The surface this nanobody covers is a stretch of helices on the bacterial flagellar protein FliS, where hydrophobic side chains lie among polar and charged ones.

Target: MQNYTTLNNRRPNMNPYLVKDILEATQQQLVIKLYDLAIVSCKKHELRKTNNAIQALIDALNFEEENASQIATGLFKLYKYCQDQMRNSNYPIVVRILSELRESWVSVFNNN

Starting binder: EVQLVESGGGLVQAGGSLRLSCVASGISSGLAFMAWYRQPPGNERDWVATIIVIDPSYADSVKGRFTVSRDNAKNTLYLQMNSLEPEDTATYYCWDLLRRIWGQGTLVTVSS

Structure prediction before any mutation:
Amino acid sequence: MQNYTTLNNRRPNMNPYLVKDILEATQQQLVIKLYDLAIVSCKKHELRKTNNAIQALIDALNFEEENASQIATGLFKLYKYCQDQMRNSNYPIVVRILSELRESWVSVFNNN
Amino acid sequence: EVQLVESGGGLVQAGGSLRLSCVASGISSGLAFMAWYRQPPGNERDWVATIIVIDPSYADSVKGRFTVSRDNAKNTLYLQMNSLEPEDTATYYCWDLLRRIWGQGTLVTVSS
């Protein structure tokens, strides 16, 4: 898989906690840290923190690579769905989706 | 190494049903980004269905007749095919979107 996405901070008023963590890690480690932040904050029912972490994942999506655009589109739908579920206090489905996504990325990163 | 192995193909009469399986080996988890394609005799490989975690999508030609699903405990992707027609005759392949690997294929023949 080719990944042309960089985790750049392009949004004004980014949460300083997110920016600090993102700037100090590799691109793969940054993605995993964003999932972990979102999962932990979701388990604590922290809407703003969770949806900001998910927004950072959305902002990192790369729609320009043709072979990656189907994945990016599917992830965009799931991330938006998770943000909506947070607004409806449906925390378990958000944890499930983000955890399964996290496991898939870790598996790919570790197995070449 | 990760390998995908399809099974469940065979000869079935029009109107019948089959369930295809795609078992992943070489990983303990990570079938969150999966698809089914099919290649009719003498034709190119066509997209059939995709599932990203909980979100399935289908080609128009199979909507309402085919259902894609996952069983994480078995590292298995399924394609339930109902109301089969001769035009569904093809070799069916599972595809891992992240790892970009194909299974070996399983032949489905639908007779009239």
């Amino acid at each position: 898989m080719q990944n042309y996405t960089t985790l750049n901070n392009r949004r004004p008023n980014m949460n300083p906690y997110l920016v600090k963590d993102i700037l100090e890690a590799t691109q793969q480690q940054l993605v995993i840290k964003l999932y972990d932040l979102a999962i932990v904050s979701c388990k604590k029912h922290e809407l703003r923190k969770t949806n900001n972490a998910i927004q950072a994942l959305i902002d990192a999506l790369n729609f320009e690579e043709e072979n990656a655009s189907q994945i990016a589109t599917g992830l965009f739908k799931l991330y938006k769905y998770c943000q909506d579920q947070m607004r409806n206090s449906n925390y378990p489905i958000v944890v499930r989706i983000l955890s399964e996504l996290r496991e898939s990325w870790v598996s790919v990163f570790n197995n070449n | 190494e990760v390998q995908l192995v399809e099974s469940g193909g065979g000869l079935v009469q029009a109107g019948g049903s089959l369930r295809l399986s795609c078992v992943a080996s070489g990983i303990s988890s990570g079938l969150a980004f999966m698809a089914w394609y099919r290649q009719p005799p003498g034709n190119e490989r066509d997209w059939v269905a995709t599932i990203i975690v909980i979100d399935p999508s289908y080609a128009d030609s199979v909507k309402g007749r085919f259902t894609v699903s996952r069983d994480n405990a078995k590292n298995t992707l399924y394609l339930q095919m109902n109301s089969l027609e001769p035009e569904d005759t093809a070799t069916y392949y599972c595809w891992d979107l992240l790892r970009r690997i194909w299974g070996q294929g399983t032949l489905v023949t639908v007779s009239s």

Every structure and outcome here is a computed prediction; none comes from an experiment. Residues are numbered sequentially along each chain, not by an antibody scheme. Each trial makes replacements in the working design, the best binder so far, and is compared with it.

Q: The binder's G26 in CDR1 has no steady contact, while L97 in CDR3 rests on target Q70 and I71. Is G26K with L97G harmful or helpful?

A: Harmful, the prediction suggests. No reliable pose emerges, so new contacts cannot be read. Glycine probably gives up the leucine's packing, though G26K may share the blame.

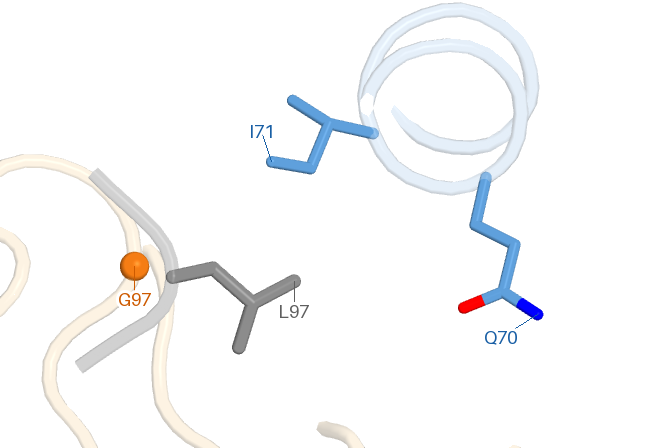
L97G beside target Q70 and I71, with the old residue gray, the new one orange and target residues blue. Each close-up shows one of several predicted models, with close polar atoms joined by dashes; the text follows the consensus of the predictions, so the two can differ.

Q: In CDR1, G30 grazes target S104 and L31 has no steady partner. Weaker or stronger: the binder with G30L and L31F?

A: Neither, as modelled. L30 makes no lasting contact, F31 brushes target S104 and S107, and binder A32 gains a backbone hydrogen bond to S104. These light contacts seem to add little, and the starting design stays.

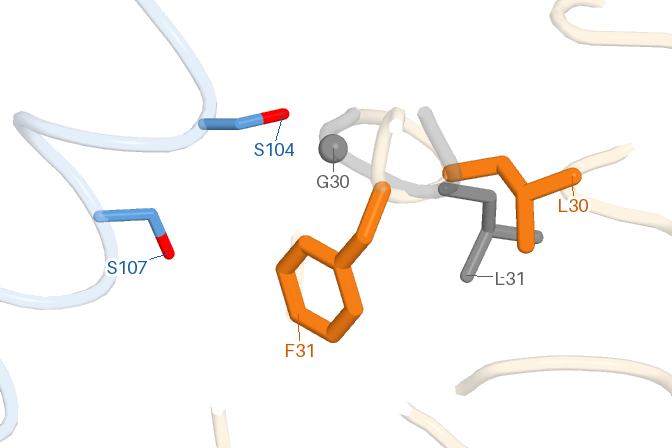
G30L and L31F near target S104 and S107, with the old binder laid onto the new pose.

Q: I27 in CDR1 grazes target S107 and N111, and L97 lies against target Q70 and I71. True or false: I27T with L97K strengthens binding.

A: False; predicted binding is essentially unchanged, and neither is kept. T27 brushes S107, and K97 only skims Q70 and I71. Binder F33, T50 and I52 lose their respective contacts with target S104, Q70 and G74. The contacts do not explain why this costs so little.

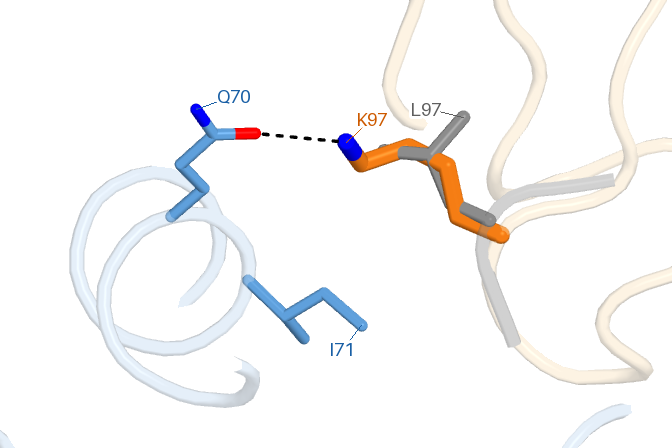
L97K beside target Q70 and I71.

Q: Along CDR3, L97 meets target Q70 and I71, while R100 just reaches target N67. Gain, loss or no change from L97M with R100K?

A: A predicted gain, and both enter the working design. M97 keeps the leucine's partners, and K100 settles against target M14. Flexible methionine may fit better, or the lysine contact may help; the two cannot be separated.

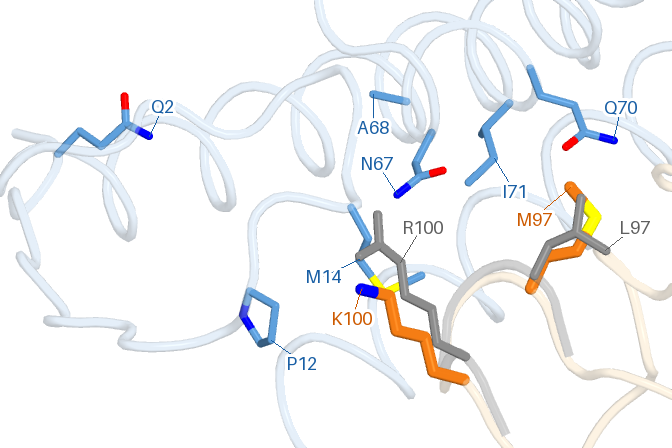
L97M and R100K with target residues including M14, N67, Q70 and I71.

Q: F33 in CDR1 nestles among target I71, L75, L101 and S104, and K100 touches target M14. Is F33V with K100S harmful or helpful?

A: Very harmful, by the prediction, and the binder has no dependable placement. Valine probably cannot fill the hydrophobic space the ring occupies, although shortening the lysine may also matter.

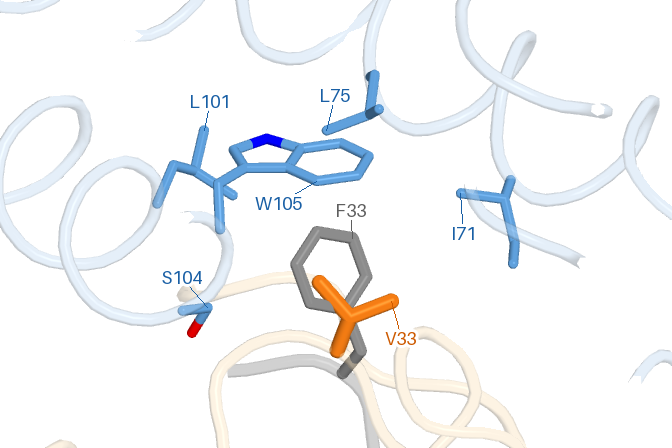
F33V among target I71, L75, L101, S104 and W105.

Q: F33 fills that same hydrophobic patch, and M97 leans on target Q70 and I71. Weaker or stronger: the binder with F33S and M97S?

A: Weaker, as computed. S33 has no steady contact, and S97 keeps only I71. Binder A32 picks up packing on target L101 and a backbone hydrogen bond to target S104, apparently too little to make up for two large nonpolar side chains.

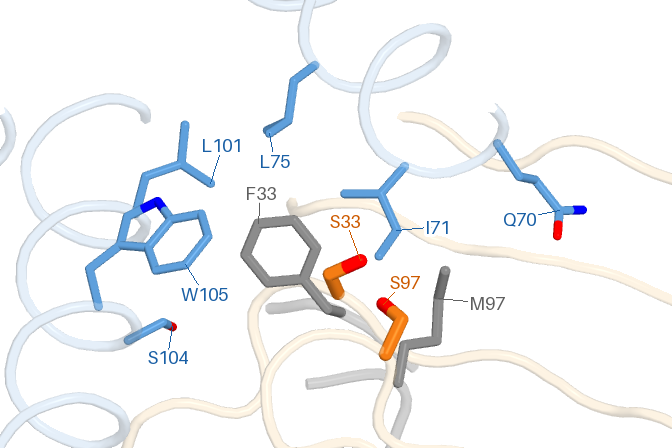
F33S and M97S with target Q70, I71, L75, L101, S104 and W105.

Q: I54 in CDR2 sits against target L78, Y81 and I97, and K100 against target M14. True or false: I54W with K100L strengthens binding.

A: False; predicted binding gets much weaker, with no trustworthy pose. Tryptophan is hydrophobic but may be too bulky for the isoleucine's place. The share due to K100L is unknown.

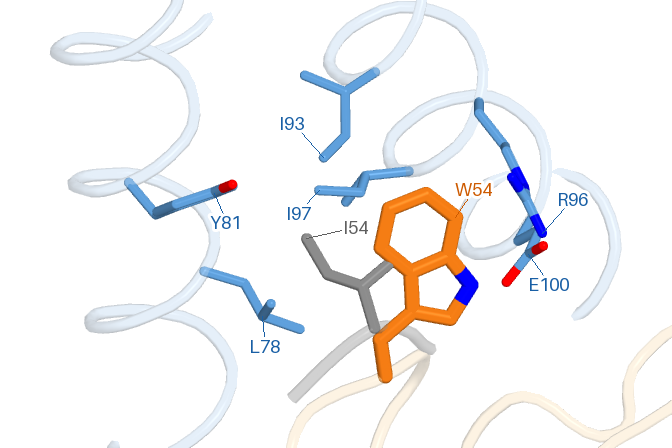
I54W with target residues including L78, Y81 and I97.

Q: In CDR2, D55 forms a salt bridge with target K77, and P56 has no steady contact. Gain, loss or no change from D55Q with P56T?

A: A large predicted gain, and both are carried forward. Q55 trades the salt bridge for packing along target G74, K77 and L78. Binder I52 now reaches target I71, binder L98 reaches target S104, and framework R70 no longer sits near the like charge of target R96. A longer, neutral side chain may suit this partly nonpolar spot, while removing proline may let the loop settle.

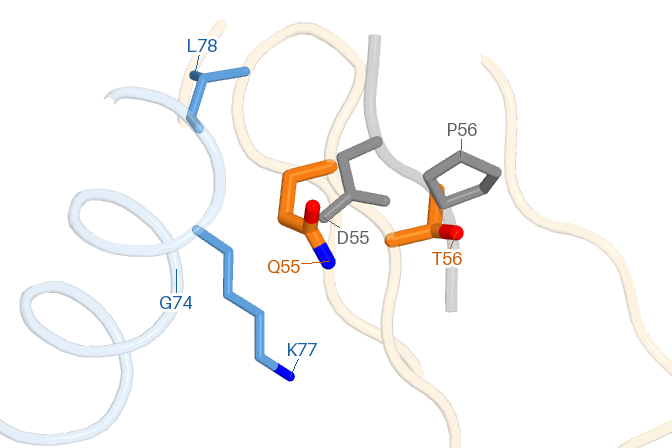
D55Q and P56T beside target G74, K77 and L78.

Q: S57 in CDR2 skims target Q70, and L98 in CDR3 lies on target S104, W105 and V108. Is S57D with L98I harmful or helpful?

A: Helpful, according to the prediction, so both join the working design. D57 forms a salt bridge with target K77, and I98 keeps the leucine's partners. Regaining the charge pair from a new position is a plausible reason, though isoleucine's shape may contribute.

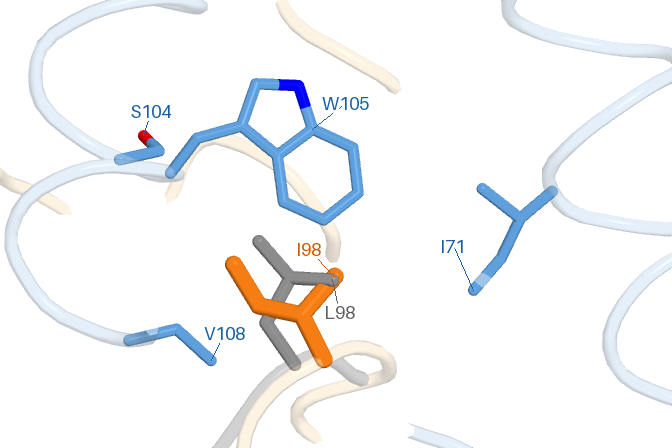
L98I with target I71, S104, W105 and V108.

Q: Q55 lies along target G74, K77 and L78, while K100 now has no steady partner. Weaker or stronger: the binder with Q55S and K100R?

A: Weaker, as modelled. R100 meets target N13 and M14, but S55 only grazes K77, and binder D57 loses its salt bridge. Glutamine may both supply packing and hold K77 within the aspartate's reach.

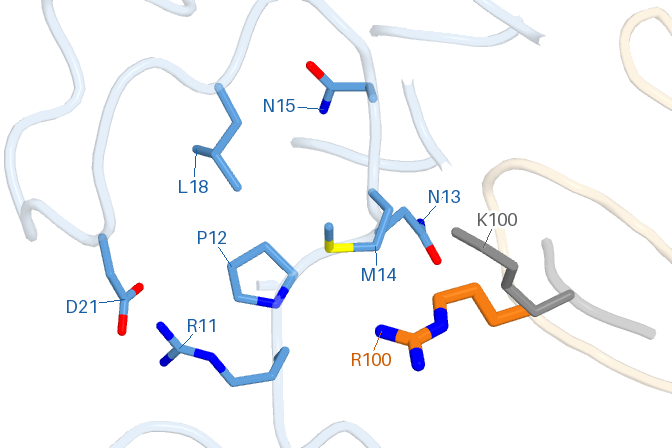
K100R with target residues including N13 and M14.

Q: In CDR2, T50 hydrogen-bonds to target Q70, and I54 contacts target L78, Y81 and I97. True or false: T50I with I54H strengthens binding.

A: False; computed binding is far weaker. I50 touches Q70 without the hydrogen bond, and binder M97 loses that target residue. H54 keeps the same neighbours, but its polar ring probably suits them poorly. Either replacement could drive the loss.

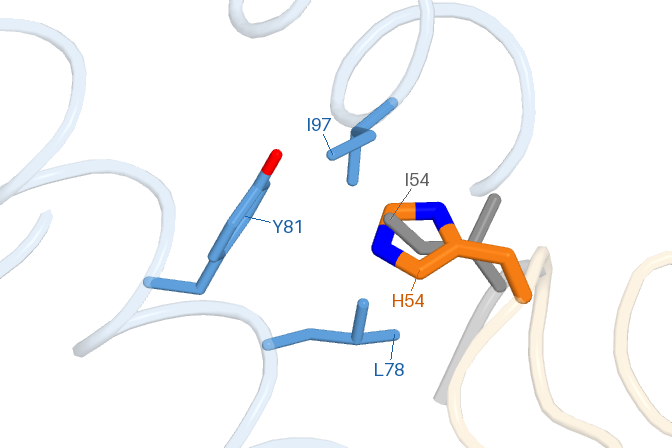
I54H against target L78, Y81 and I97.

Q: In CDR1, A32 brushes target E100 and S104, while F33 contacts target I71, L75, L101, S104 and W105. Gain, loss or no change from A32R with F33N?

A: A large predicted loss, with no reliable pose. Asparagine is probably too small and polar for the patch, and arginine may crowd the interface beside it.

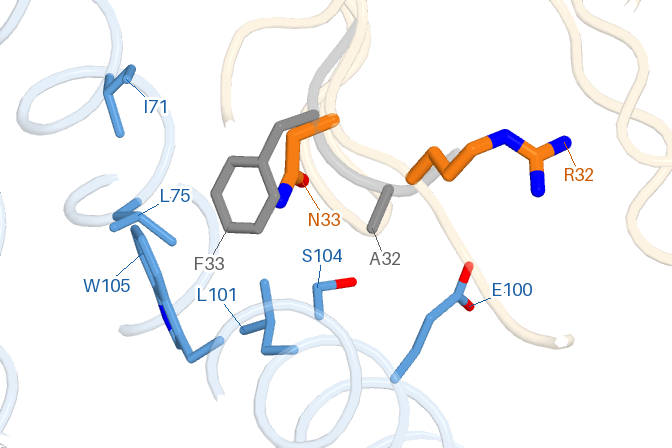
A32R and F33N near target I71, L75, E100, L101, S104 and W105, with the variant laid onto the earlier design's pose.

Q: S29 in CDR1 touches target E103 and hydrogen-bonds to target S107; I54 rests on target L78, Y81 and I97. Is S29F with I54R harmful or helpful?

A: Very harmful, the prediction says. F29 keeps E103 but lacks the hydrogen bond, R54 loses Y81, and binder D57 loses its bridge to target K77. A positive charge on hydrophobic ground is a likely cost, as is the missing hydroxyl.

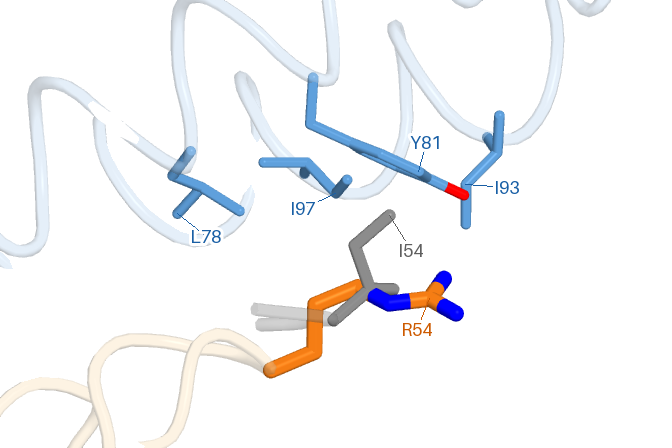
I54R with target L78, Y81, I93 and I97.

Q: T50 hydrogen-bonds to target Q70, and nearby I52 lies over target I71 and G74. Weaker or stronger: the binder with T50S and I52W?

A: Much weaker, as predicted, and the binder cannot be placed with confidence. Serine retains a hydroxyl, so suspicion falls more on tryptophan, which may block the close approach that G74 allows. That remains an inference.

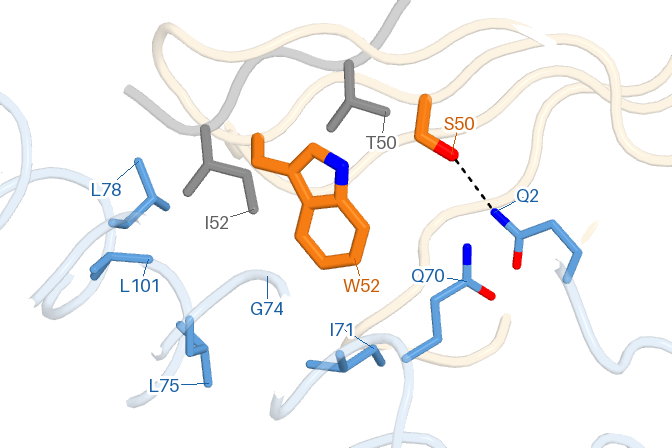
T50S and I52W with target residues including Q70, I71, G74 and L75.

Q: M97 contacts target Q70 and I71, and I98 contacts target S104, W105 and V108. True or false: M97A with I98L strengthens binding.

A: False; modelled binding gets weaker. L98 keeps the same partners, but A97 loses Q70 and binder F33 loses I71. Binder W47, I52 and R99 gain packing on target Q70, L75 and V108 respectively, without making up the difference. Alanine may be too short, though the return to leucine could also count.

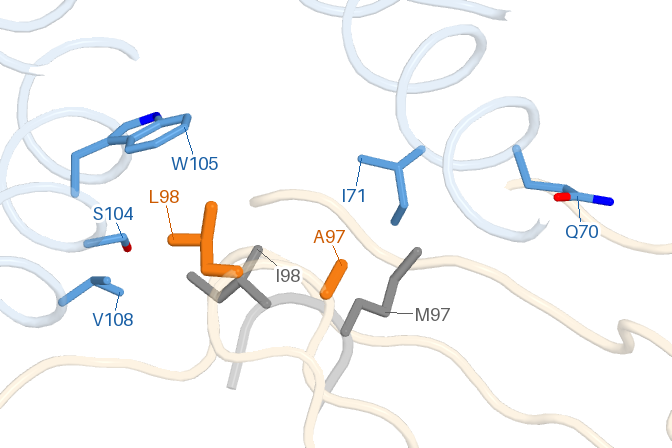
M97A and I98L with target Q70, I71, S104, W105 and V108.

Q: F33 occupies the patch around target L75 and L101, and I98 covers target S104, W105 and V108. Gain, loss or no change from F33W with I98T?

A: A large computed loss. W33 keeps the phenylalanine's contacts and adds a hydrogen bond to S104, but T98 holds only V108. Binder W47 gains target Q70 as M97 loses it, and binder I52 loses target I71. Threonine probably gives up useful nonpolar contact, and the bigger ring may displace its neighbours.

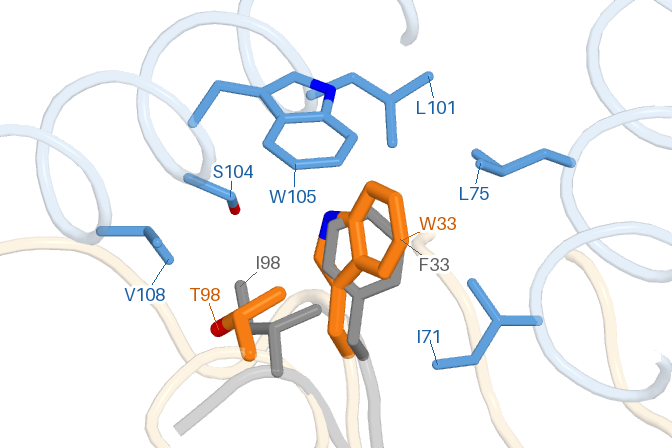
F33W and I98T with target I71, L75, L101, S104, W105 and V108.

Q: S29 meets target E103 and hydrogen-bonds to target S107, while I52 covers target I71 and G74. Is S29E with I52L harmful or helpful?

A: Very harmful, as modelled. E29 keeps the hydrogen bond and lies against both S107 and the like-charged E103. L52 swaps I71 for target L75, and binder R70 comes near target R96 again. Charge repulsion and altered packing may both contribute.

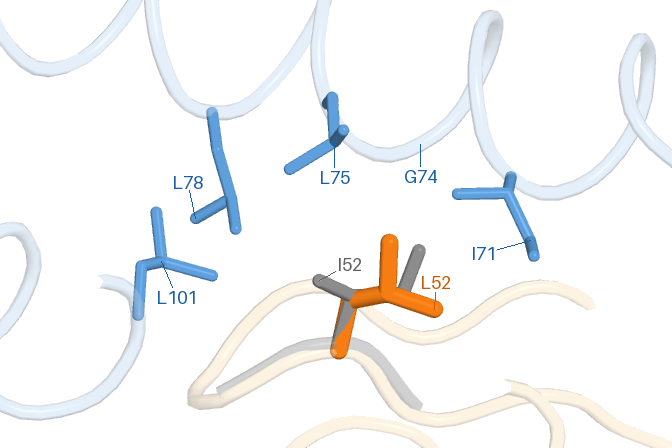
I52L with target I71, G74, L75, L78 and L101.

The best design overall carries D55Q, P56T, S57D, L97M, L98I and R100K. It is predicted to bind far better than the start, with a confidently modelled interface.

Final binder: EVQLVESGGGLVQAGGSLRLSCVASGISSGLAFMAWYRQPPGNERDWVATIIVIQTDYADSVKGRFTVSRDNAKNTLYLQMNSLEPEDTATYYCWDMIRKIWGQGTLVTVSS

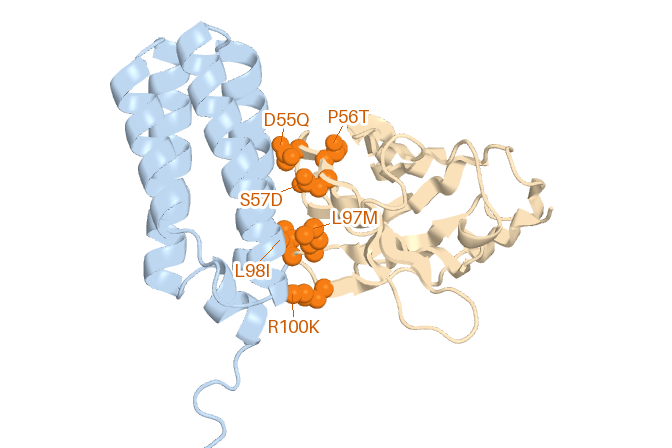
The whole final complex, with the target pale blue, the binder pale orange and side chains that differ from the start as orange spheres.

What, then, does FliS want from a binder? The predictions favor a closely fitted hydrophobic centre: binder F33 among target I71, L75, L101 and W105, binder I52 over target I71 and G74, and binder V53 and I54 against target L78 and I97. In CDR3 they favor a long side chain such as M97 beside target Q70 and I71, and a branched nonpolar one such as I98 on target W105 and V108.

Around that centre, they favor neutral Q55 and acidic D57 meeting target K77, with T56 between them. The small hydroxyl side chains of binder S29 and T50 hydrogen-bond to target S107 and Q70 respectively. Binder R99 also bonds to S107, and framework R70 pairs with target E100.

Because the replacements come in pairs, the warnings are inferences. The predictions lean against small or polar residues at binder position 33, short ones at 97, extra bulk or different branching at 52, bulky, polar or charged residues at 54, a polar residue at 98, and a negative charge beside target E103.